Redesigning a minibinder against UPF0122 protein GX096_05860

The target is UPF0122 protein GX096_05860 from a Clostridiales bacterium.

Target sequence: MGLPQRLEKSVEISTLCAFYGELLTDKQREALQMHYDEDLSLGEIAEQLGVSRQNVHELITRSAQKLRRYEDALGAAKNTNDLLRCLEQANDILHRVKDDVSSPKTRQDINEAIGLIDQTILRQEGEENEHGI

Starting binder sequence: DIEEEFRDLGAEIEDLRARARRIGSRKLVHYLRMALILLFAIRRGKNNPDRQRRSIRKIRRILRILARFIRAAERKQQ

Every structure and binding effect described here is a computed prediction, not a measurement.

Round 1 changes the binder by S55Q, and the predicted result is enhanced binding. Ser55, on the binder's third helix, has no lasting contact with the target, whereas Gln55 rests against target Asp37. The longer polar side chain probably bridges a gap that serine cannot, while suiting a charged surface. This variant becomes the baseline.

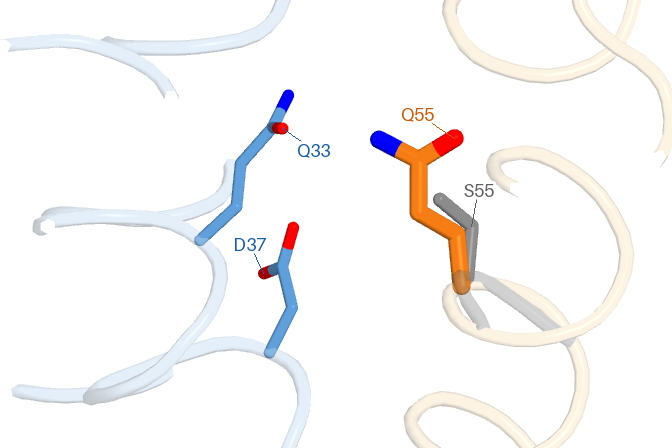
S55Q is shown with target Gln33 and Asp37, with the old side chain in gray, the new one in orange and target residues in blue. Only one of the repeated predictions is pictured each time, with dashes for its possible hydrogen bonds; the description keeps to bonds found in a majority of the models.

Round 2 pairs I37V with L38F, and the variant is predicted to be affinity-enhancing. Both sit on the binder's second helix. Val37 keeps the isoleucine's contacts with target Phe19, Thr80 and Asn81, trading Leu84 for Ala77, while binder Leu36 picks up Leu84. Leu38 lies against target Ser14, and the broader Phe38 also covers Thr15 and Ala18. A ring may fit well over these small side chains, though neither mutation can be credited alone. Both are carried forward.

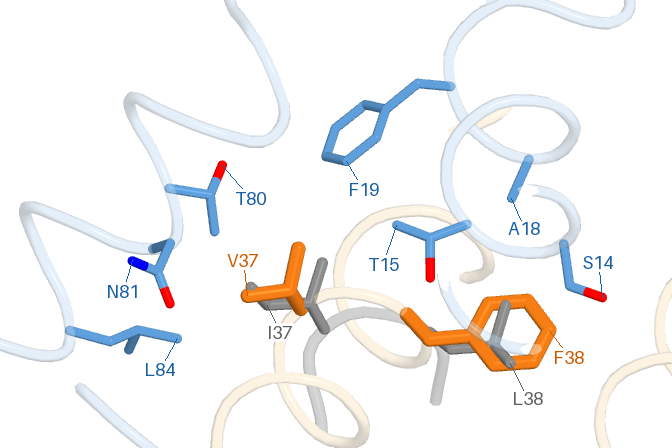
I37V and L38F are shown with target Ser14, Thr15, Ala18, Phe19, Thr80, Asn81 and Leu84.

With R17M, in round 3, the binder is expected to track the baseline closely. Arg17, on the first helix, forms a salt bridge with target Glu88, which the uncharged methionine only grazes. Binder Arg21 takes up a salt bridge with that same glutamate, which may offset the loss. The baseline keeps Arg17.

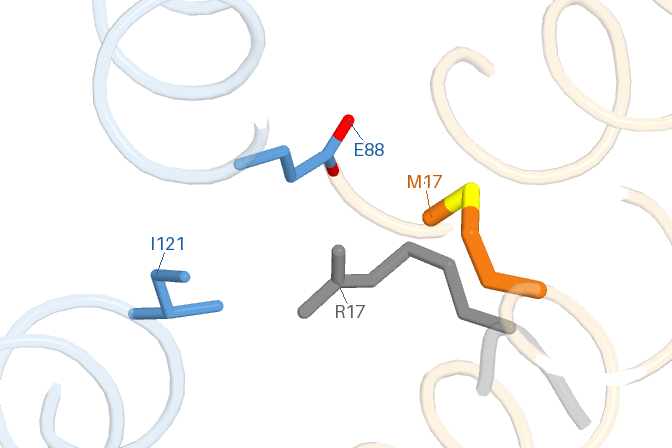
R17M is shown with target Glu88 and Ile121.

In round 4, K58Y is predicted to strongly disfavor complex formation relative to the baseline. Lys58, on the third helix, hydrogen-bonds to target Ser10 and the backbone of Tyr36, and lies against Asp37. The variant yields no reliable bound structure, so its contacts are unknown. A bulky neutral ring is probably a poor substitute for a flexible chain whose charged tip can serve several oxygen atoms at once. Lys58 stays.

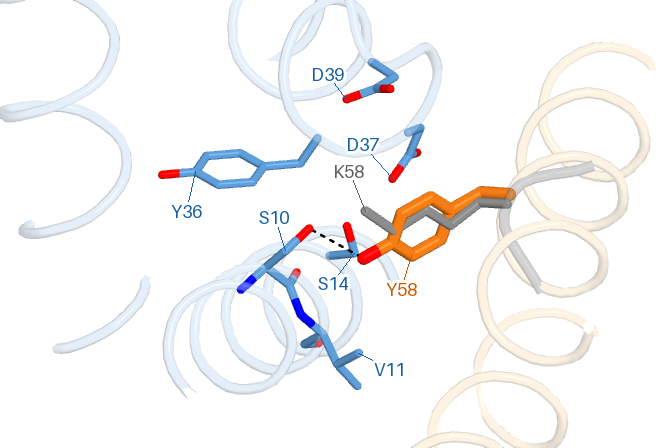
K58Y is shown with target Ser10, Val11, Ser14, Tyr36, Asp37 and Asp39.

Round 5 combines R17L, R54Q and L66I, and modelling places the variant below the baseline. Leu17 loses hold of target Glu88, although binder Arg21 again steps in. On the third helix, Gln54 still touches target Glu38 but lacks the arginine's salt bridge, and Ile66 meets target Leu3 just as leucine does. Removing two positive charges opposite an acidic surface could explain the decline, but the individual effects cannot be separated. None is kept.

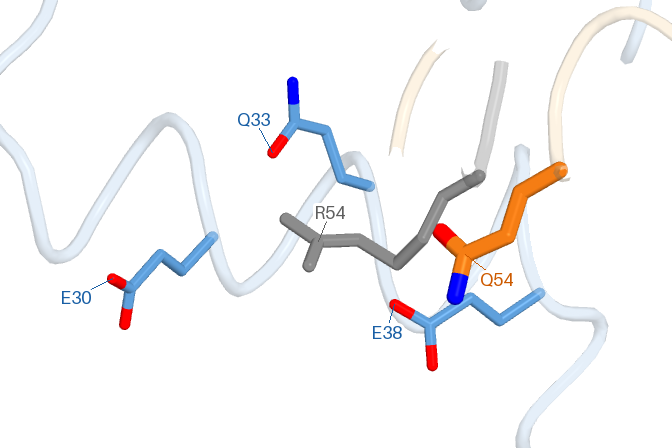
R54Q is shown with target Glu30, Gln33 and Glu38.

Round 6 introduces R51N and K58E, together a sharply affinity-reducing change in the prediction. In the baseline, binder Arg51 forms a salt bridge with target Glu22 and lies along Arg29 and Gln33. Asparagine is shorter and neutral, while Glu58 would bring a negative charge close to target Asp37 in place of a hydrogen-bond donor. No dependable binding geometry emerges, and either mutation could be responsible. The baseline is unchanged.

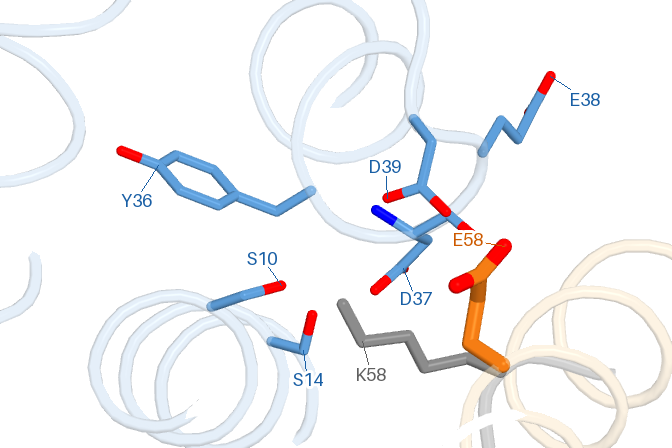
K58E is shown superimposed on the baseline's pose, with target Ser10, Ser14, Tyr36, Asp37, Glu38 and Asp39.

Round 7 makes the single mutation R51Y, and a severe impairment of binding is predicted. Tyr51 retains the contact with target Gln33 but loses Glu22 and Arg29. Further away, binder Arg43 loses its salt bridge to target Glu125. Arginine's reach and charge seem to be worth more here than relief from the nearby positive charge of target Arg29. Arg51 is retained.

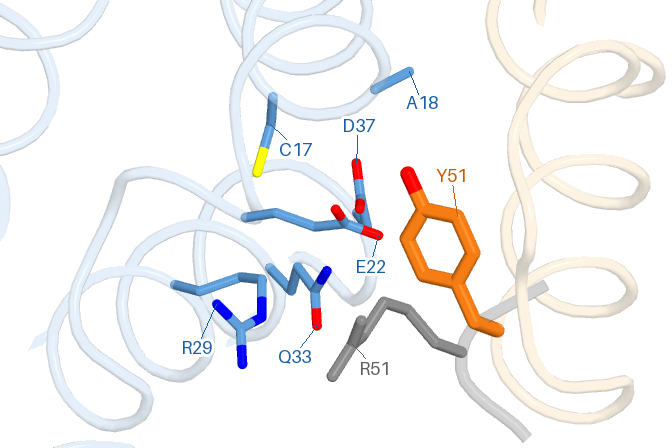
R51Y is shown with target Cys17, Ala18, Glu22, Arg29, Gln33 and Asp37.

Round 8 tries R54Y, which is modelled as affinity-preserving. Tyr54 stays against target Glu38 without the arginine's salt bridge, and small gains and losses appear elsewhere. That salt bridge therefore looks dispensable, perhaps because a large ring offers enough surface contact in exchange. With no clear gain, the baseline keeps Arg54.

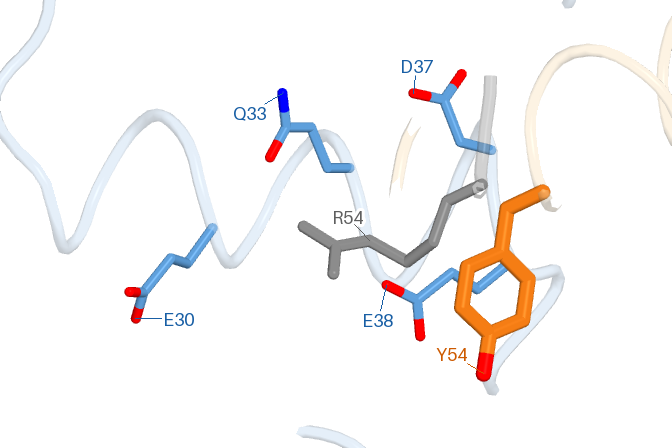
R54Y is shown with target Glu30, Gln33, Asp37 and Glu38.

Carrying K27H, Y31F and L36T, the round 9 binder is predicted to perform much like the baseline. All three lie on the second helix. Lys27 only brushes target Met1 and Gly2, whereas His27 settles against Leu3. Phe31 keeps the tyrosine's contacts with target Leu3 and Glu8 and adds Leu7, and Thr36 preserves the contact with target Leu84. The extra contacts bring no net benefit, though opposing effects could be cancelling. The mutations are set aside.

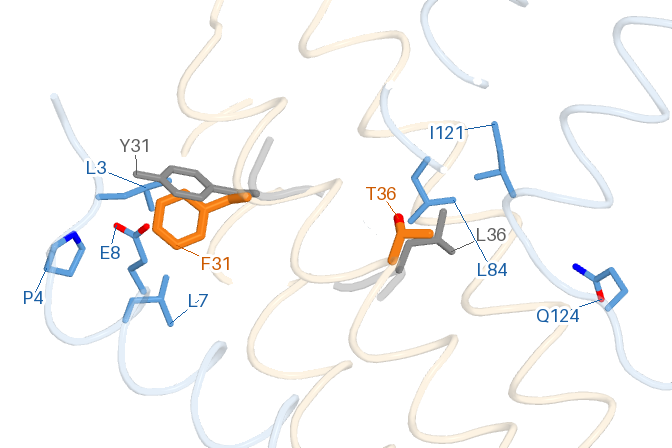
Y31F and L36T are shown with target Leu3, Pro4, Leu7, Glu8, Leu84, Ile121 and Gln124.

In round 10, E3R is predicted to favor complex formation over the baseline. Glu3, near the start of the binder's first helix, makes no persistent target contact. Arg3 comes just within reach of target Glu125 and Glu128, and binder Arg43 gains a contact with target Arg123. So light a touch explains little, but reversing the charge may turn repulsion from the target's acidic tail into attraction. E3R joins the baseline.

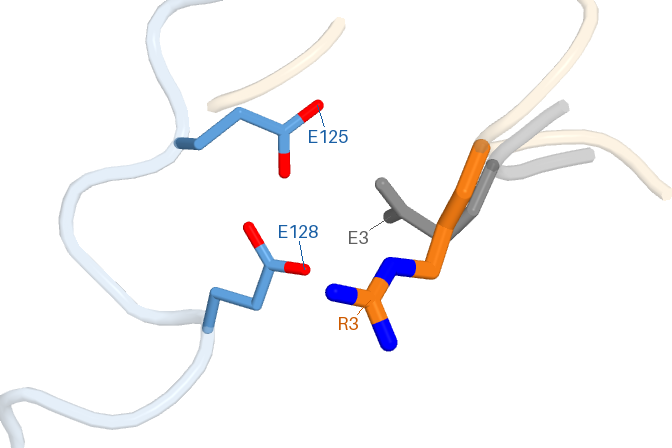
E3R is shown with target Glu125 and Glu128.

Round 11 tests K58L, whose computed binding falls far below the baseline. Besides its two hydrogen bonds, binder Lys58 now has a salt bridge with target Asp39. Leucine can make none of these and only skims target Ser14 and Asp37. With a hydrophobic chain faring badly, as the aromatic ring did, the site appears to depend on lysine's charged amino group. The mutation is dropped.

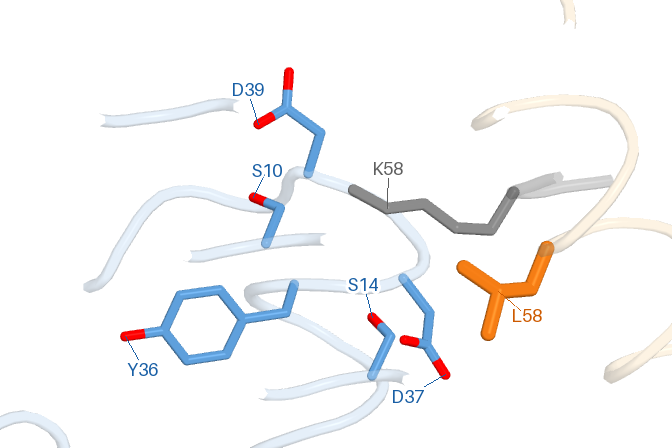
K58L is shown with target Ser10, Ser14, Tyr36, Asp37 and Asp39.

The mutation in round 12 is R51L, an affinity-reducing change according to the prediction. Like tyrosine, Leu51 keeps target Gln33 and loses Arg29, and binder Arg43 and Arg54 lose salt bridges to target Glu125 and Glu30. Arg51 shows no salt bridge to Glu22 in this baseline, so that bond cannot be the whole explanation. Its length and charge may help seat the wider interface, and it stays.

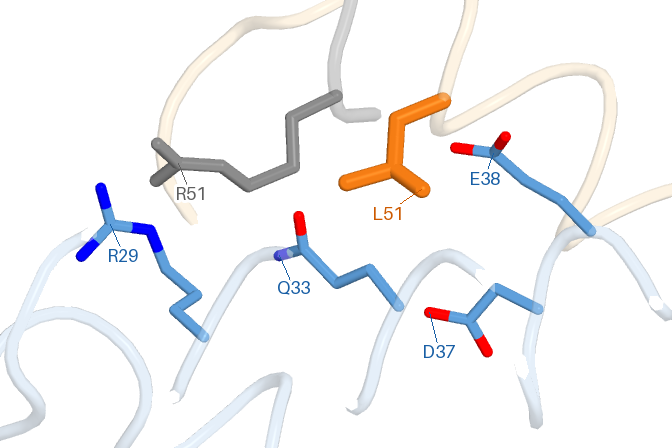
R51L is shown with target Arg29, Gln33, Asp37 and Glu38.

Round 13 changes the binder by D8A, K27E and I42V, and stronger binding is predicted to follow. Where Lys27 hardly reaches target Met1, Glu27 hydrogen-bonds to its backbone and rests on Leu3. A carboxylate is a plausible partner for the start of a chain. Binder position 8, on the first helix, stays clear of the target, and position 42, on the second, grazes target Ala18 with either side chain. Binder Phe40 meanwhile trades target Phe19 for Ile121. Glu27 is the most visible change but is not tested alone, and all three enter the baseline.

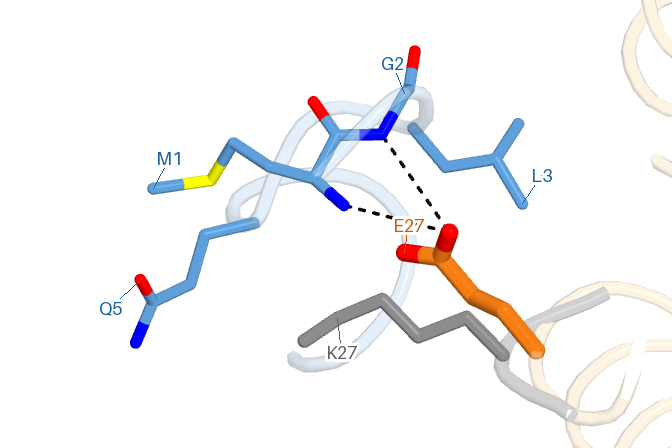
K27E is shown with target Met1, Gly2, Leu3 and Gln5.

Round 14 brings together E27D, K46M and K58P, a combination predicted to be strongly affinity-lowering. The model cannot place this binder with confidence. Asp27 has less reach toward target Met1 than glutamate, and Met46 replaces a loop lysine that only brushes target Glu22. Pro58 removes the lysine's polar bonds and may also distort the third helix, making it the likeliest cause, though not a proven one. All three are discarded.

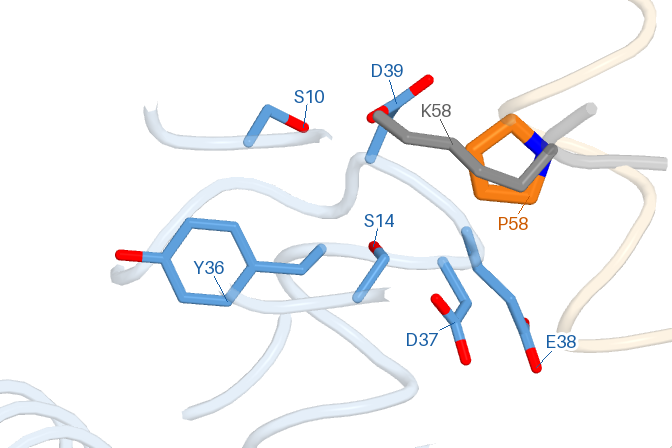
K58P is shown superimposed on the baseline's pose, with target Ser10, Ser14, Tyr36, Asp37, Glu38 and Asp39.

With F6L, H30F and A41P, the round 15 binder is expected to underperform the baseline by a wide margin, and it has no trustworthy docked position. In the baseline, binder Phe6 grazes target Gln124, His30 hydrogen-bonds to target Glu8, and Ala41 nestles against target Ala18 and Phe19. Phe30 could not form that hydrogen bond, and proline could bend the second helix where it meets the target. Blame cannot be assigned to one mutation, and the baseline stands.

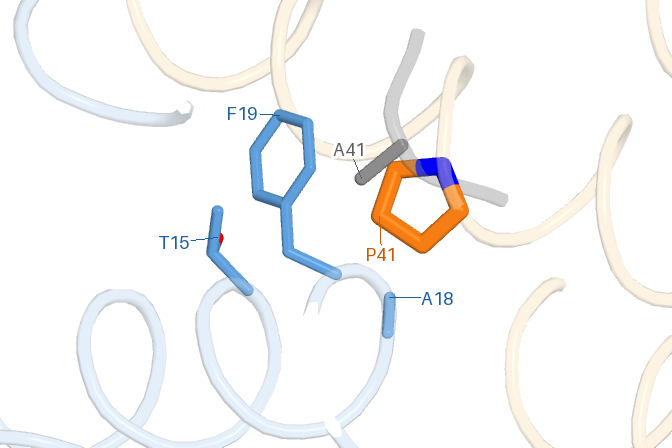
A41P is shown superimposed on the baseline's pose, with target Thr15, Ala18 and Phe19.

In round 16, F6Y, E27Y and R54K together seem, in the model, to disfavor complex formation. Tyr6 loses a faint contact with target Gln124, and Tyr27 gives up both Met1 and Leu3. Lys54 keeps the salt bridge to target Glu38 but not the one to Glu30, while binder Lys58 loses its bridge to Asp39. Since position 54 tolerates tyrosine, the loss of Glu27 is a reasonable suspect, although the round does not isolate it. None is adopted.

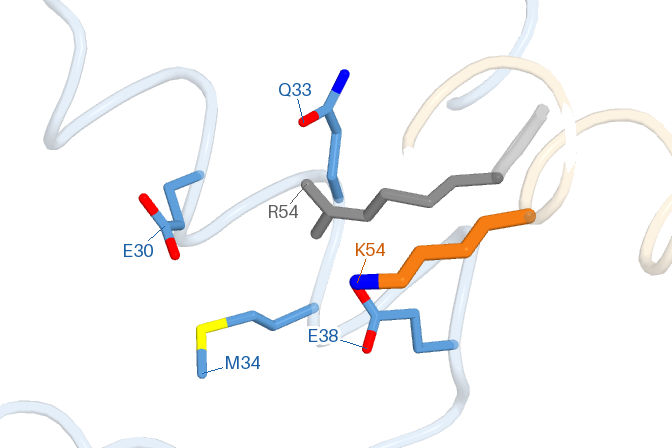
R54K is shown with target Glu30, Gln33, Met34 and Glu38.

Round 17 applies R33K and R61Q, and the calculation puts the pair below the baseline. Arg33, on the binder's second helix, spreads across target Asn81, Leu84, Arg85 and Glu88, forming a salt bridge with the last. Lys33 retains only Asn81, suggesting that charge alone does not replace arginine's reach and flat end group. On the third helix, Gln61 exchanges a salt bridge with target Asp39 for a hydrogen bond and loses the bond to the Asp37 backbone. Either loss may contribute, and both arginines remain.

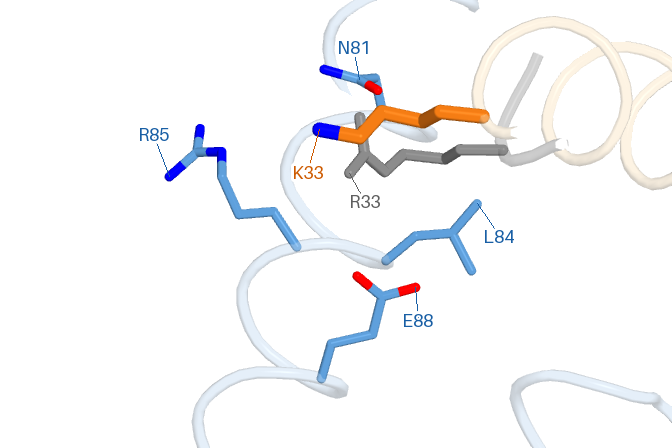
R33K is shown with target Asn81, Leu84, Arg85 and Glu88.

Round 18 makes A11R, predicted to be an affinity-neutral change. Ala11, on the first helix, has no regular target contact, and Arg11 just reaches target Gln124. Binder Phe40 and Lys58 lose their links to target Ile121 and Asp39. The added charge finds no acidic partner, which may be why it does not help. Ala11 is kept.

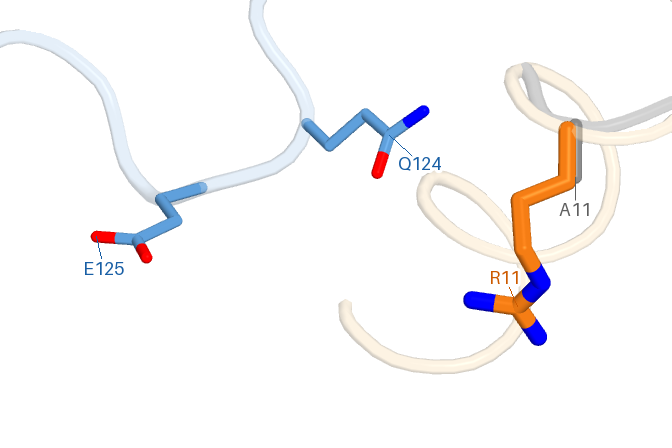
A11R is shown with target Gln124 and Glu125.

The best design is the round 13 baseline, carrying E3R, D8A, K27E, I37V, L38F, I42V and S55Q. It is predicted to bind far better than the starting design, with a confidently modelled interface.

Final binder sequence: DIREEFRALGAEIEDLRARARRIGSRELVHYLRMALVFLFAVRRGKNNPDRQRRQIRKIRRILRILARFIRAAERKQQ

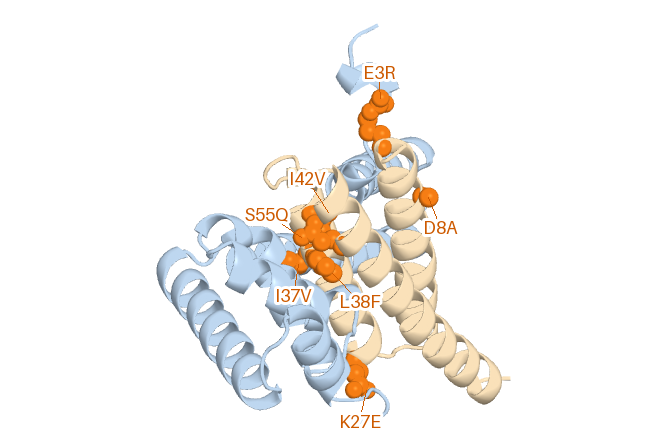
The final complex is shown with the target in pale blue, the binder in pale orange and the side chains that differ from the start as orange spheres.

Against this target, the predictions favor a hydrophobic center bordered by long, positively charged side chains. At the center, binder Val37, Phe38, Phe40 and Ala41 cover the surface around target Thr15, Ala18, Phe19, Thr80 and Leu84. Binder Tyr31, Met34, Ile62, Ile65, Leu66 and Phe69 extend the packing over target Leu3, Leu7 and Val11, though most of these are not individually tested.

The clearest predicted preferences are for lysine at binder position 58, bonding to target Ser10, Tyr36 and Asp39, and arginine at 51, beside target Arg29 and Gln33. Glutamine at 55 and arginine at 3, near the acidic tail, each help on their own. Combined changes also support arginine at 33 and 61, facing target Glu88 and Asp39, and glutamate at 27, facing the target's first residue. Binder positions 11, 17 and 54 each tolerate a quite different side chain.

The predictions argue against aromatic or aliphatic replacements at 51 and 58, against removing several positive charges at once and, less directly, against proline within the contacting helices.